# Side-chain replacements in an antibody Fv against a MucR family transcriptional regulator from Rhodobacterales

Target sequence: MSGTGAGDGSGRGLRPRPAVPVETSVTPDYIICLETGRKLVLLRRHLRERLNLTPEEYRRKWGLPPEYPMAAPNYARKRAQIYP

Starting Fv, with heavy (HC) and light (LC) chains each numbered sequentially: VH: QVQLVQSGGGVVQPGRSLKLSCLASGYSISRSIMNWVKQRPGRGLEWIGRINALAGIIHYNQDFKDRFTISRDKSKNTLYLQMNSLRPEDTAVYYCARSYNYTPADWGQGTLVTVSS VL: DIQMTQSPSTLSASVGDRVTITCKASENIRNHLSWYQQKPGKAPKLLIYGASNLYTGVPSRFSGSGSGTDFTLTISSLQPDDFATYYCGQSYKPPVTFGQGTKVEVK

Predicted complex (target, then binder):
Amino acid sequence: MSGTGAGDGSGRGLRPRPAVPVETSVTPDYIICLETGRKLVLLRRHLRERLNLTPEEYRRKWGLPPEYPMAAPNYARKRAQIYP
Amino acid sequence: QVQLVQSGGGVVQPGRSLKLSCLASGYSISRSIMNWVKQRPGRGLEWIGRINALAGIIHYNQDFKDRFTISRDKSKNTLYLQMNSLRPEDTAVYYCARSYNYTPADWGQGTLVTVSS
Amino acid sequence: DIQMTQSPSTLSASVGDRVTITCKASENIRNHLSWYQQKPGKAPKLLIYGASNLYTGVPSRFSGSGSGTDFTLTISSLQPDDFATYYCGQSYKPPVTFGQGTKVEVK
């Protein structure tokens, strides 16, 4: 490929491939970052600190609905019980 | 090569219960988001809910939450819809569907449920 | 709940025609819009996801466009296999909701 501009997996004309399928990225105890493959309890913090992304920018990039969590479900549930 | 084969339908009297089955092949339902969708004769599509078993999350359309329960059996790779207190308006074809990026994408063949006295 | 309204309800067309069907969402759903084809006695078949992305195995004569609240499905040259009912759907937030359908029938 001598510089035709054909896709090289960078997402030109195609959506970038996530580190894991979107459908398997959320478990009760952790979320897997689609950018980095890291297992995290607090995705929002990871996006800010490592990737300089807002939750909305991340959701938009990966075609995620607003309902897609930014923290592991069990953590979010426990926090809601403590801080109404 | 994804295939969803449905079963468990039939004719039942009002007030009775019925459990629909959706057998998946070519992938694991435990790693998928699975949906149930209702279509009354001559009517459009109505989403019942979905299960993301890996995440431990089930979402229901509020219209069905009090009478319908979504579950699955991992060892049988089978999705279920438990329908209780059936009414004539529950007469419909019921589809299971596997999501792609939260969008119902691969659909089973549908199961007819007829609720009549 | 997000309401999806399709136009027209019924459309008469001939093989070779360019067909357009529109779908309007009651609130901004960005690009979380899908299009389905359904024939009598058959399950819906996903055509388009993310407003404009062709699902696997779908002929290239189908295309989708739009974002926000206004979306269009286009069939560039109608084929005999395309006489069916078409539905739009949104997966932006639960409950997932669908348009009332557009029946494309032989003129």

All structures and outcomes described here are computational predictions, and none comes from experiment.

## Step 1: HC S32->T and HC Y100->F

HC S32 has no steady target contact, and HC Y100 only grazes the target's E23. Relative to the starting design, which is the first reference, the pair is a probable impairment of predicted binding. The model cannot place the variant with confidence. Such sparse original contacts do not explain why an added methyl and a lost hydroxyl should matter.

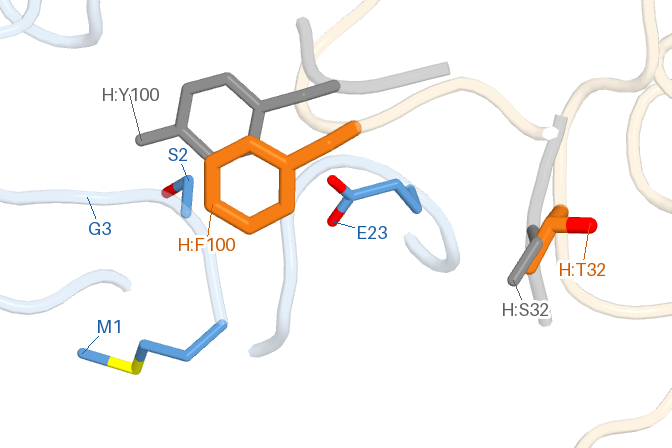
HC S32->T and HC Y100->F (old side chains gray, new ones orange), with target M1, S2, G3 and E23 in blue. These views use one predicted model apiece and draw its polar contacts as dashes; a bond that most other predictions lack is treated as absent in the text.

## Step 2: HC R50->Y and HC Y102->F

HC R50 forms a salt bridge with target E67, while HC Y102 lies against target V22, P65, E67 and Y68. Per the model, these replacements probably lower affinity by a large margin. No reliable pose emerges. Tyrosine cannot supply arginine's positive charge, a plausible cause, although the missing hydroxyl at HC 102 may contribute.

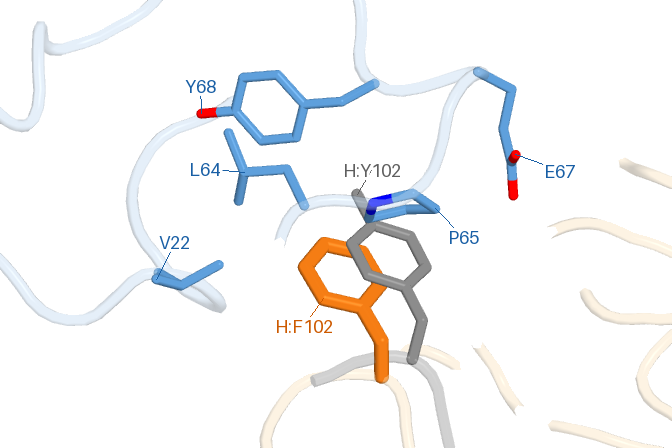
HC Y102->F with target V22, L64, P65, E67 and Y68.

## Step 3: HC N101->R and LC H32->F

HC N101 hydrogen-bonds through its backbone to target E23, and LC H32 rests on target G63, L64 and P65. The variant is predicted to be a better binder than the reference, and both replacements are carried forward.

HC R101 retains the backbone bond, though its charge lies near that of target R15. LC F32 covers the same residues as histidine did. A more hydrophobic ring may suit this nonpolar stretch, but its share of the gain cannot be separated from the arginine's.

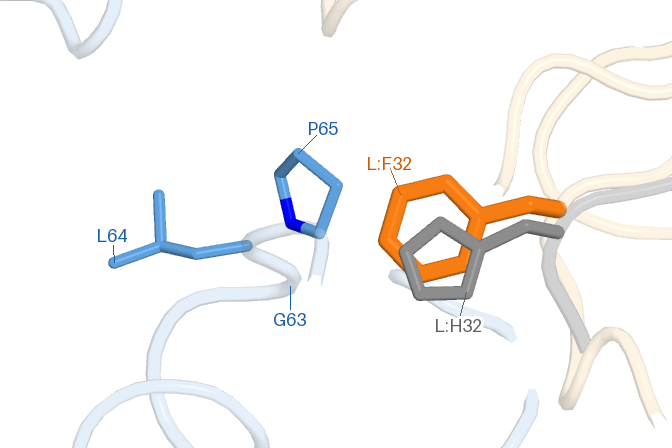
LC H32->F with target G63, L64 and P65.

## Step 4: HC Y102->F and LC N31->S

In the new reference, HC Y102 contacts target V22 and P65, while LC N31 has no consistent partner. Computationally, the variant binds less favorably than the reference. The pose shifts, HC F102 adds target L64 to its contacts, and LC S31 remains unengaged. Both variants carrying HC F102 have fared worse, suggesting a role for the tyrosine hydroxyl, though neither isolates it.

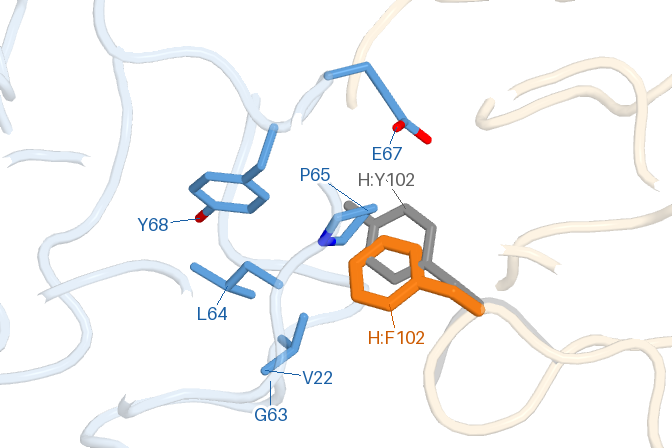
HC Y102->F with target V22, G63, L64, P65, E67 and Y68.

## Step 5: LC N53->H and LC P94->N

LC N53 brushes target G7, D8 and G9, and LC P94 sits against target E67. Replacing both yields a looser binder in the prediction. LC H53 lightly touches target G13 and R15 instead, and LC N94 scarcely reaches E67, although HC I33 gains packing on target E23. Proline's rigid ring may hold its loop against E67 better than a flexible polar residue can.

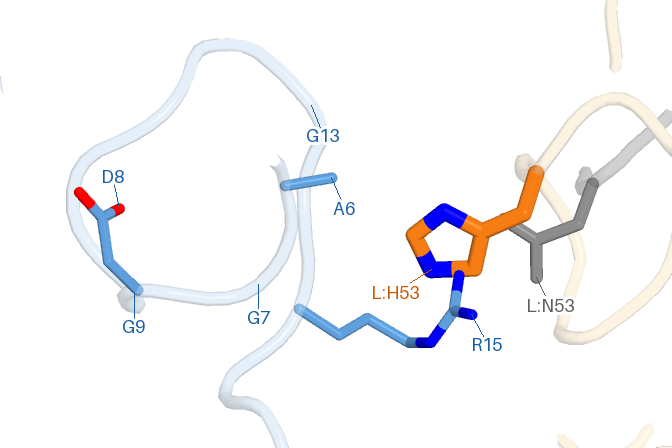
LC N53->H with target A6, G7, D8, G9, G13 and R15.

## Step 6: LC R30->E and LC N31->S

LC R30 hydrogen-bonds to the backbone of target L64 but also presses against target R60, another positive residue. LC N31 has no stable contact. The pair is a probable improvement in modelled binding and becomes part of the reference.

Neither new side chain engages the target steadily, while HC R101 gains a hydrogen bond to the backbone of target W62. Relief of repulsion with R60 is a likely explanation, particularly as LC S31 also appeared in the poorer variant of step 4.

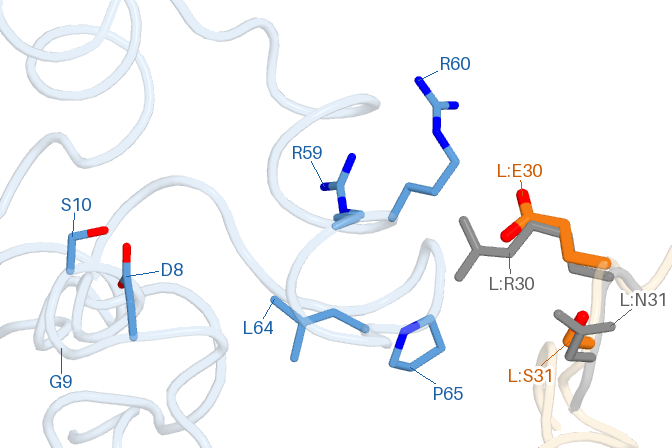
LC R30->E and LC N31->S with target D8, G9, S10, R59, R60, L64 and P65.

## Step 7: HC L54->V and LC F32->S

HC L54 leans on target T24, and LC F32 covers target G63, L64 and P65. According to the model, the replacements probably reduce affinity sharply. HC V54 keeps T24 and adds target T27, but LC S32 loses steady contact, the pose moves, and HC Y102 leaves target E67. Serine is probably too small to cover the surface that the ring occupied.

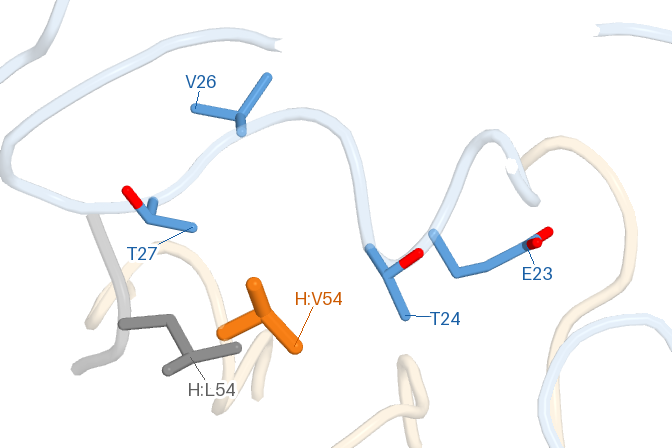
HC L54->V with target E23, T24, V26 and T27.

## Step 8: LC F32->Y and LC P94->W

LC F32 lies on target G63 through P65, and LC P94 on target E67. This variant is likely a much poorer binder than the reference, as modelled.

Both positions keep their contacts, and LC Y32 adds a hydrogen bond to the target's L64 backbone. LC E30 gains a salt bridge with target R60 and HC R101 reaches target V22, while HC Y102 loses E67. These mostly favorable changes do not account for the result, although bulky tryptophan may disturb a loop shaped by proline.

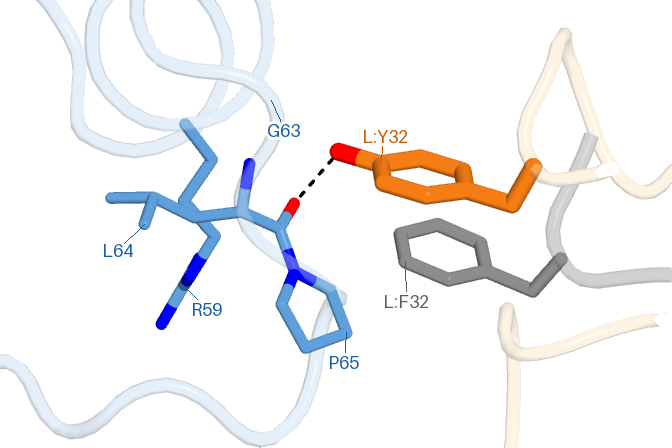
LC F32->Y with target R59, G63, L64 and P65.

## Step 9: HC S99->I and LC P94->D

HC S99 makes only glancing contact with target E23, whereas LC P94 packs against target E67. In the computation, the variant binds far less favorably than the reference. Its pose is uncertain. Aspartate would put a negative charge beside E67, and isoleucine could crowd the base of CDR-H3. All three variants lacking LC P94 have fared worse, each with a second replacement.

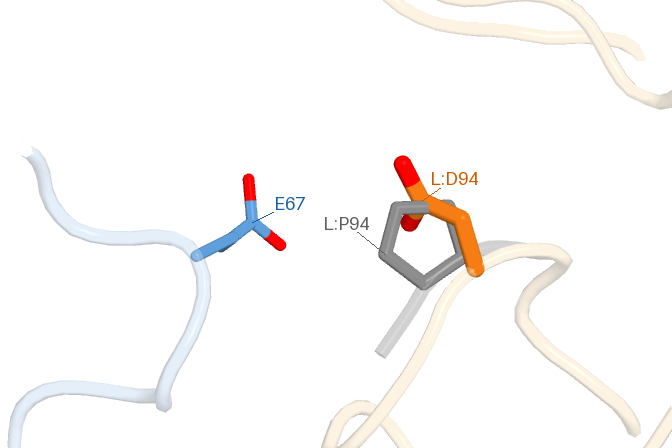
LC P94->D with target E67, the variant being superimposed on the reference pose.

## Step 10: HC Y100->F and LC F32->W

HC Y100 skims target E23, and LC F32 spans target G63 through P65. Together the replacements yield a much looser predicted binder. No dependable pose is found. Tryptophan may be too large for this patch, but HC F100 was also present when the pose became uncertain in step 1, so either could be responsible.

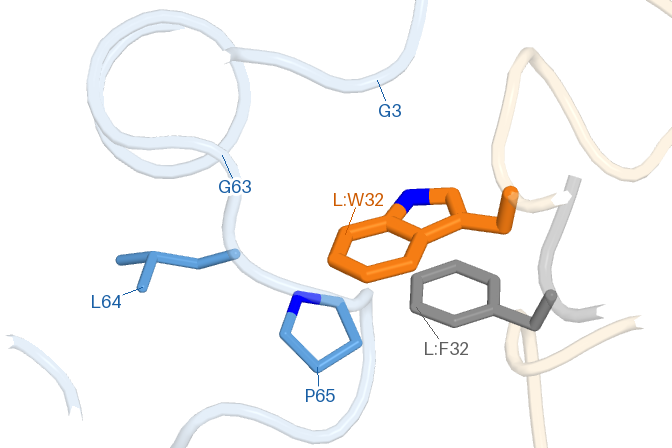
LC F32->W with target G3, G63, L64 and P65.

## Step 11: HC L54->W and HC A55->E

These CDR-H2 neighbors contact the target's T24 and V26, respectively. Their replacement is a probable impairment of computed binding. HC W54 packs against target T24 and T27 and hydrogen-bonds to the T24 backbone, and HC R101 gains target V22. HC E55, however, meets target P28 instead of V26. Trading a small nonpolar contact for a charged side chain may outweigh the additions.

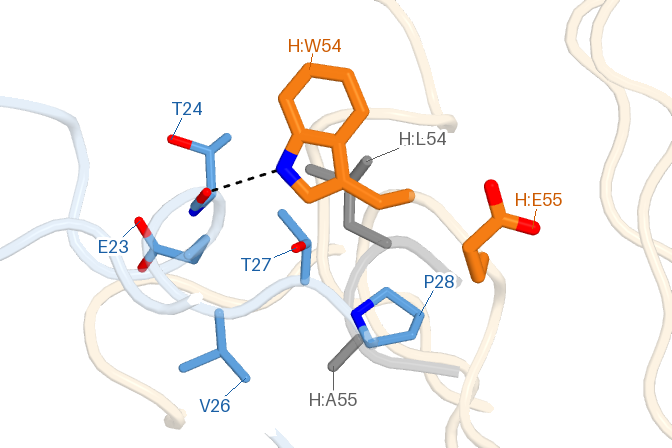
HC L54->W and HC A55->E with target E23, T24, V26, T27 and P28.

## Step 12: HC I33->G and HC Y100->L

Both original residues touch target E23 only lightly. Per the model, the pair probably leaves affinity about unchanged, and the reference is retained.

HC G33 has no steady contact, and HC L100 still grazes E23. Elsewhere, HC I57 gains target P73, and HC R101 gains target V22 and a bond to the G63 backbone. HC A55 loses target V26, and HC Y102 loses V22 and Y68. These shifts may offset one another, and neither original side chain appears indispensable.

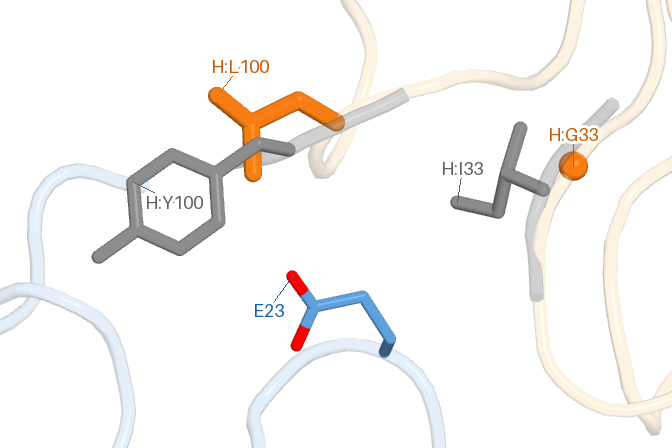
HC I33->G and HC Y100->L with target E23.

## Step 13: HC L54->N and LC F32->H

HC L54 rests on target T24, and LC F32 on target G63 through P65. The variant is predicted to be on par with the reference, which stays in place.

HC N54 keeps T24 and hydrogen-bonds to the backbones of target T24 and V26. LC H32 preserves the ring contacts and bonds to the target's L64 backbone. HC R101 gains target V22 while HC Y102 loses E67, so that loss need not be costly. The new polar bonds may compensate for reduced hydrophobic burial.

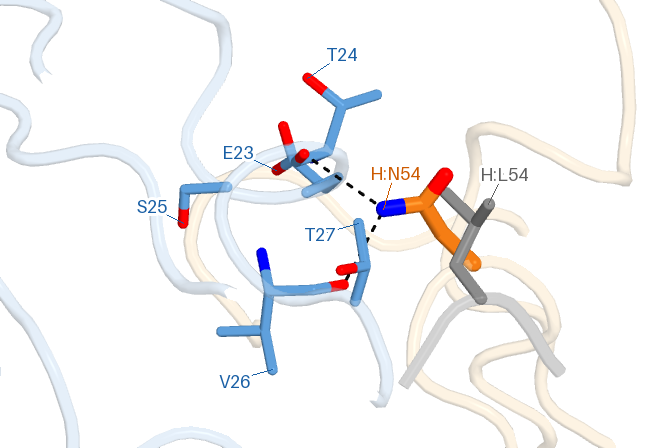
HC L54->N with target E23, T24, S25, V26 and T27.

## Step 14: HC A55->V and HC Y102->R

HC A55 contacts target V26, and HC Y102 nestles among target V22, P65, E67 and Y68. Computationally, the variant compares very unfavorably with the reference. The model settles on no trustworthy pose. Arginine could in principle pair with E67, but it probably cannot replace a ring in this largely nonpolar site. Valine may also crowd V26.

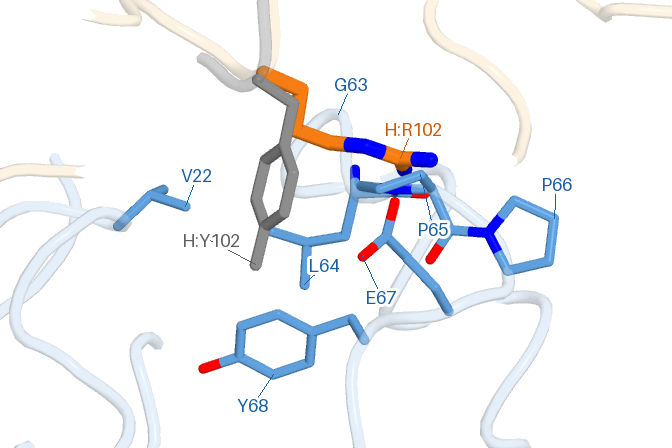
HC Y102->R, overlaid on the reference pose, with target V22, G63, L64, P65, P66, E67 and Y68.

## Step 15: HC N52->H and HC L54->A

HC N52 just reaches target E23, and HC L54 lies against target T24. The two replacements yield a tighter predicted binder and are both kept. HC H52 hydrogen-bonds to the E23 backbone, while HC A54 lightly touches target E23, T24 and V26 through P28. The smaller residue may let the loop settle where histidine can make its bond, though neither replacement is tested alone.

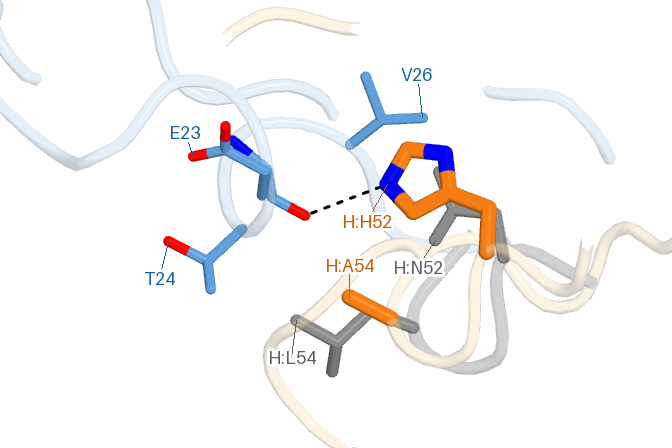
HC N52->H and HC L54->A with target E23, T24 and V26.

## The resulting design and what the target favors

The best design overall is that of step 15, with a confidently modelled interface and far better predicted binding than the start. It carries HC N52->H, HC L54->A, HC N101->R, LC R30->E, LC N31->S and LC H32->F.

Final sequence: VH: QVQLVQSGGGVVQPGRSLKLSCLASGYSISRSIMNWVKQRPGRGLEWIGRIHAAAGIIHYNQDFKDRFTISRDKSKNTLYLQMNSLRPEDTAVYYCARSYRYTPADWGQGTLVTVSS VL: DIQMTQSPSTLSASVGDRVTITCKASENIESFLSWYQQKPGKAPKLLIYGASNLYTGVPSRFSGSGSGTDFTLTISSLQPDDFATYYCGQSYKPPVTFGQGTKVEVK

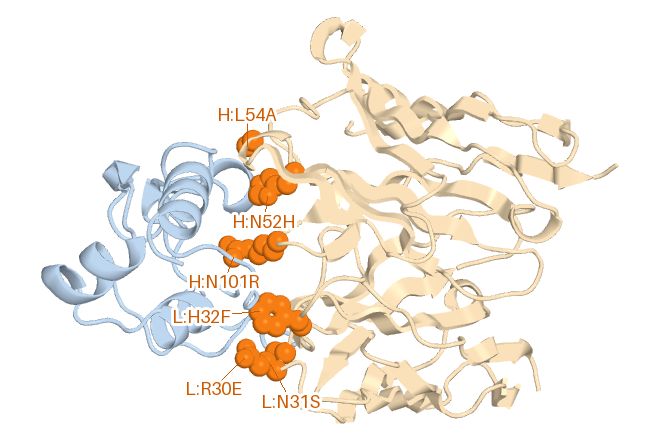
The final complex, with the target pale blue, the binder pale orange and side chains that differ from the start as orange spheres.

The predictions favor a binder that grips two target segments, V22 to V26 and W62 to Y68, although paired replacements leave individual contributions inferred. On the latter segment, they favor tyrosine at HC 102 bridging to V22, a medium-sized ring such as phenylalanine at LC 32, and LC Y92 against P66. Target E67 is best met by the positive charge of HC R50 and the compact ring of LC P94.

On the former segment, the favored arrangement has HC H52 bonding to the E23 backbone and alanines at HC 54 and 55, with HC A55 joined to V26 backbone to backbone. HC R31 and HC I33 pack on T24 and E23. HC R101 links the segments through hydrogen bonds to E23 and W62, while LC N53 adds a peripheral bond to the target's D8 backbone.

The predictions argue against positive charge at LC 30 beside target R60, very small or very bulky residues at LC 32, larger residues at HC 55, phenylalanine at HC 100, and the replacement of HC R50, HC Y102 or LC P94. Extra contacts alone do not reliably improve modelled binding.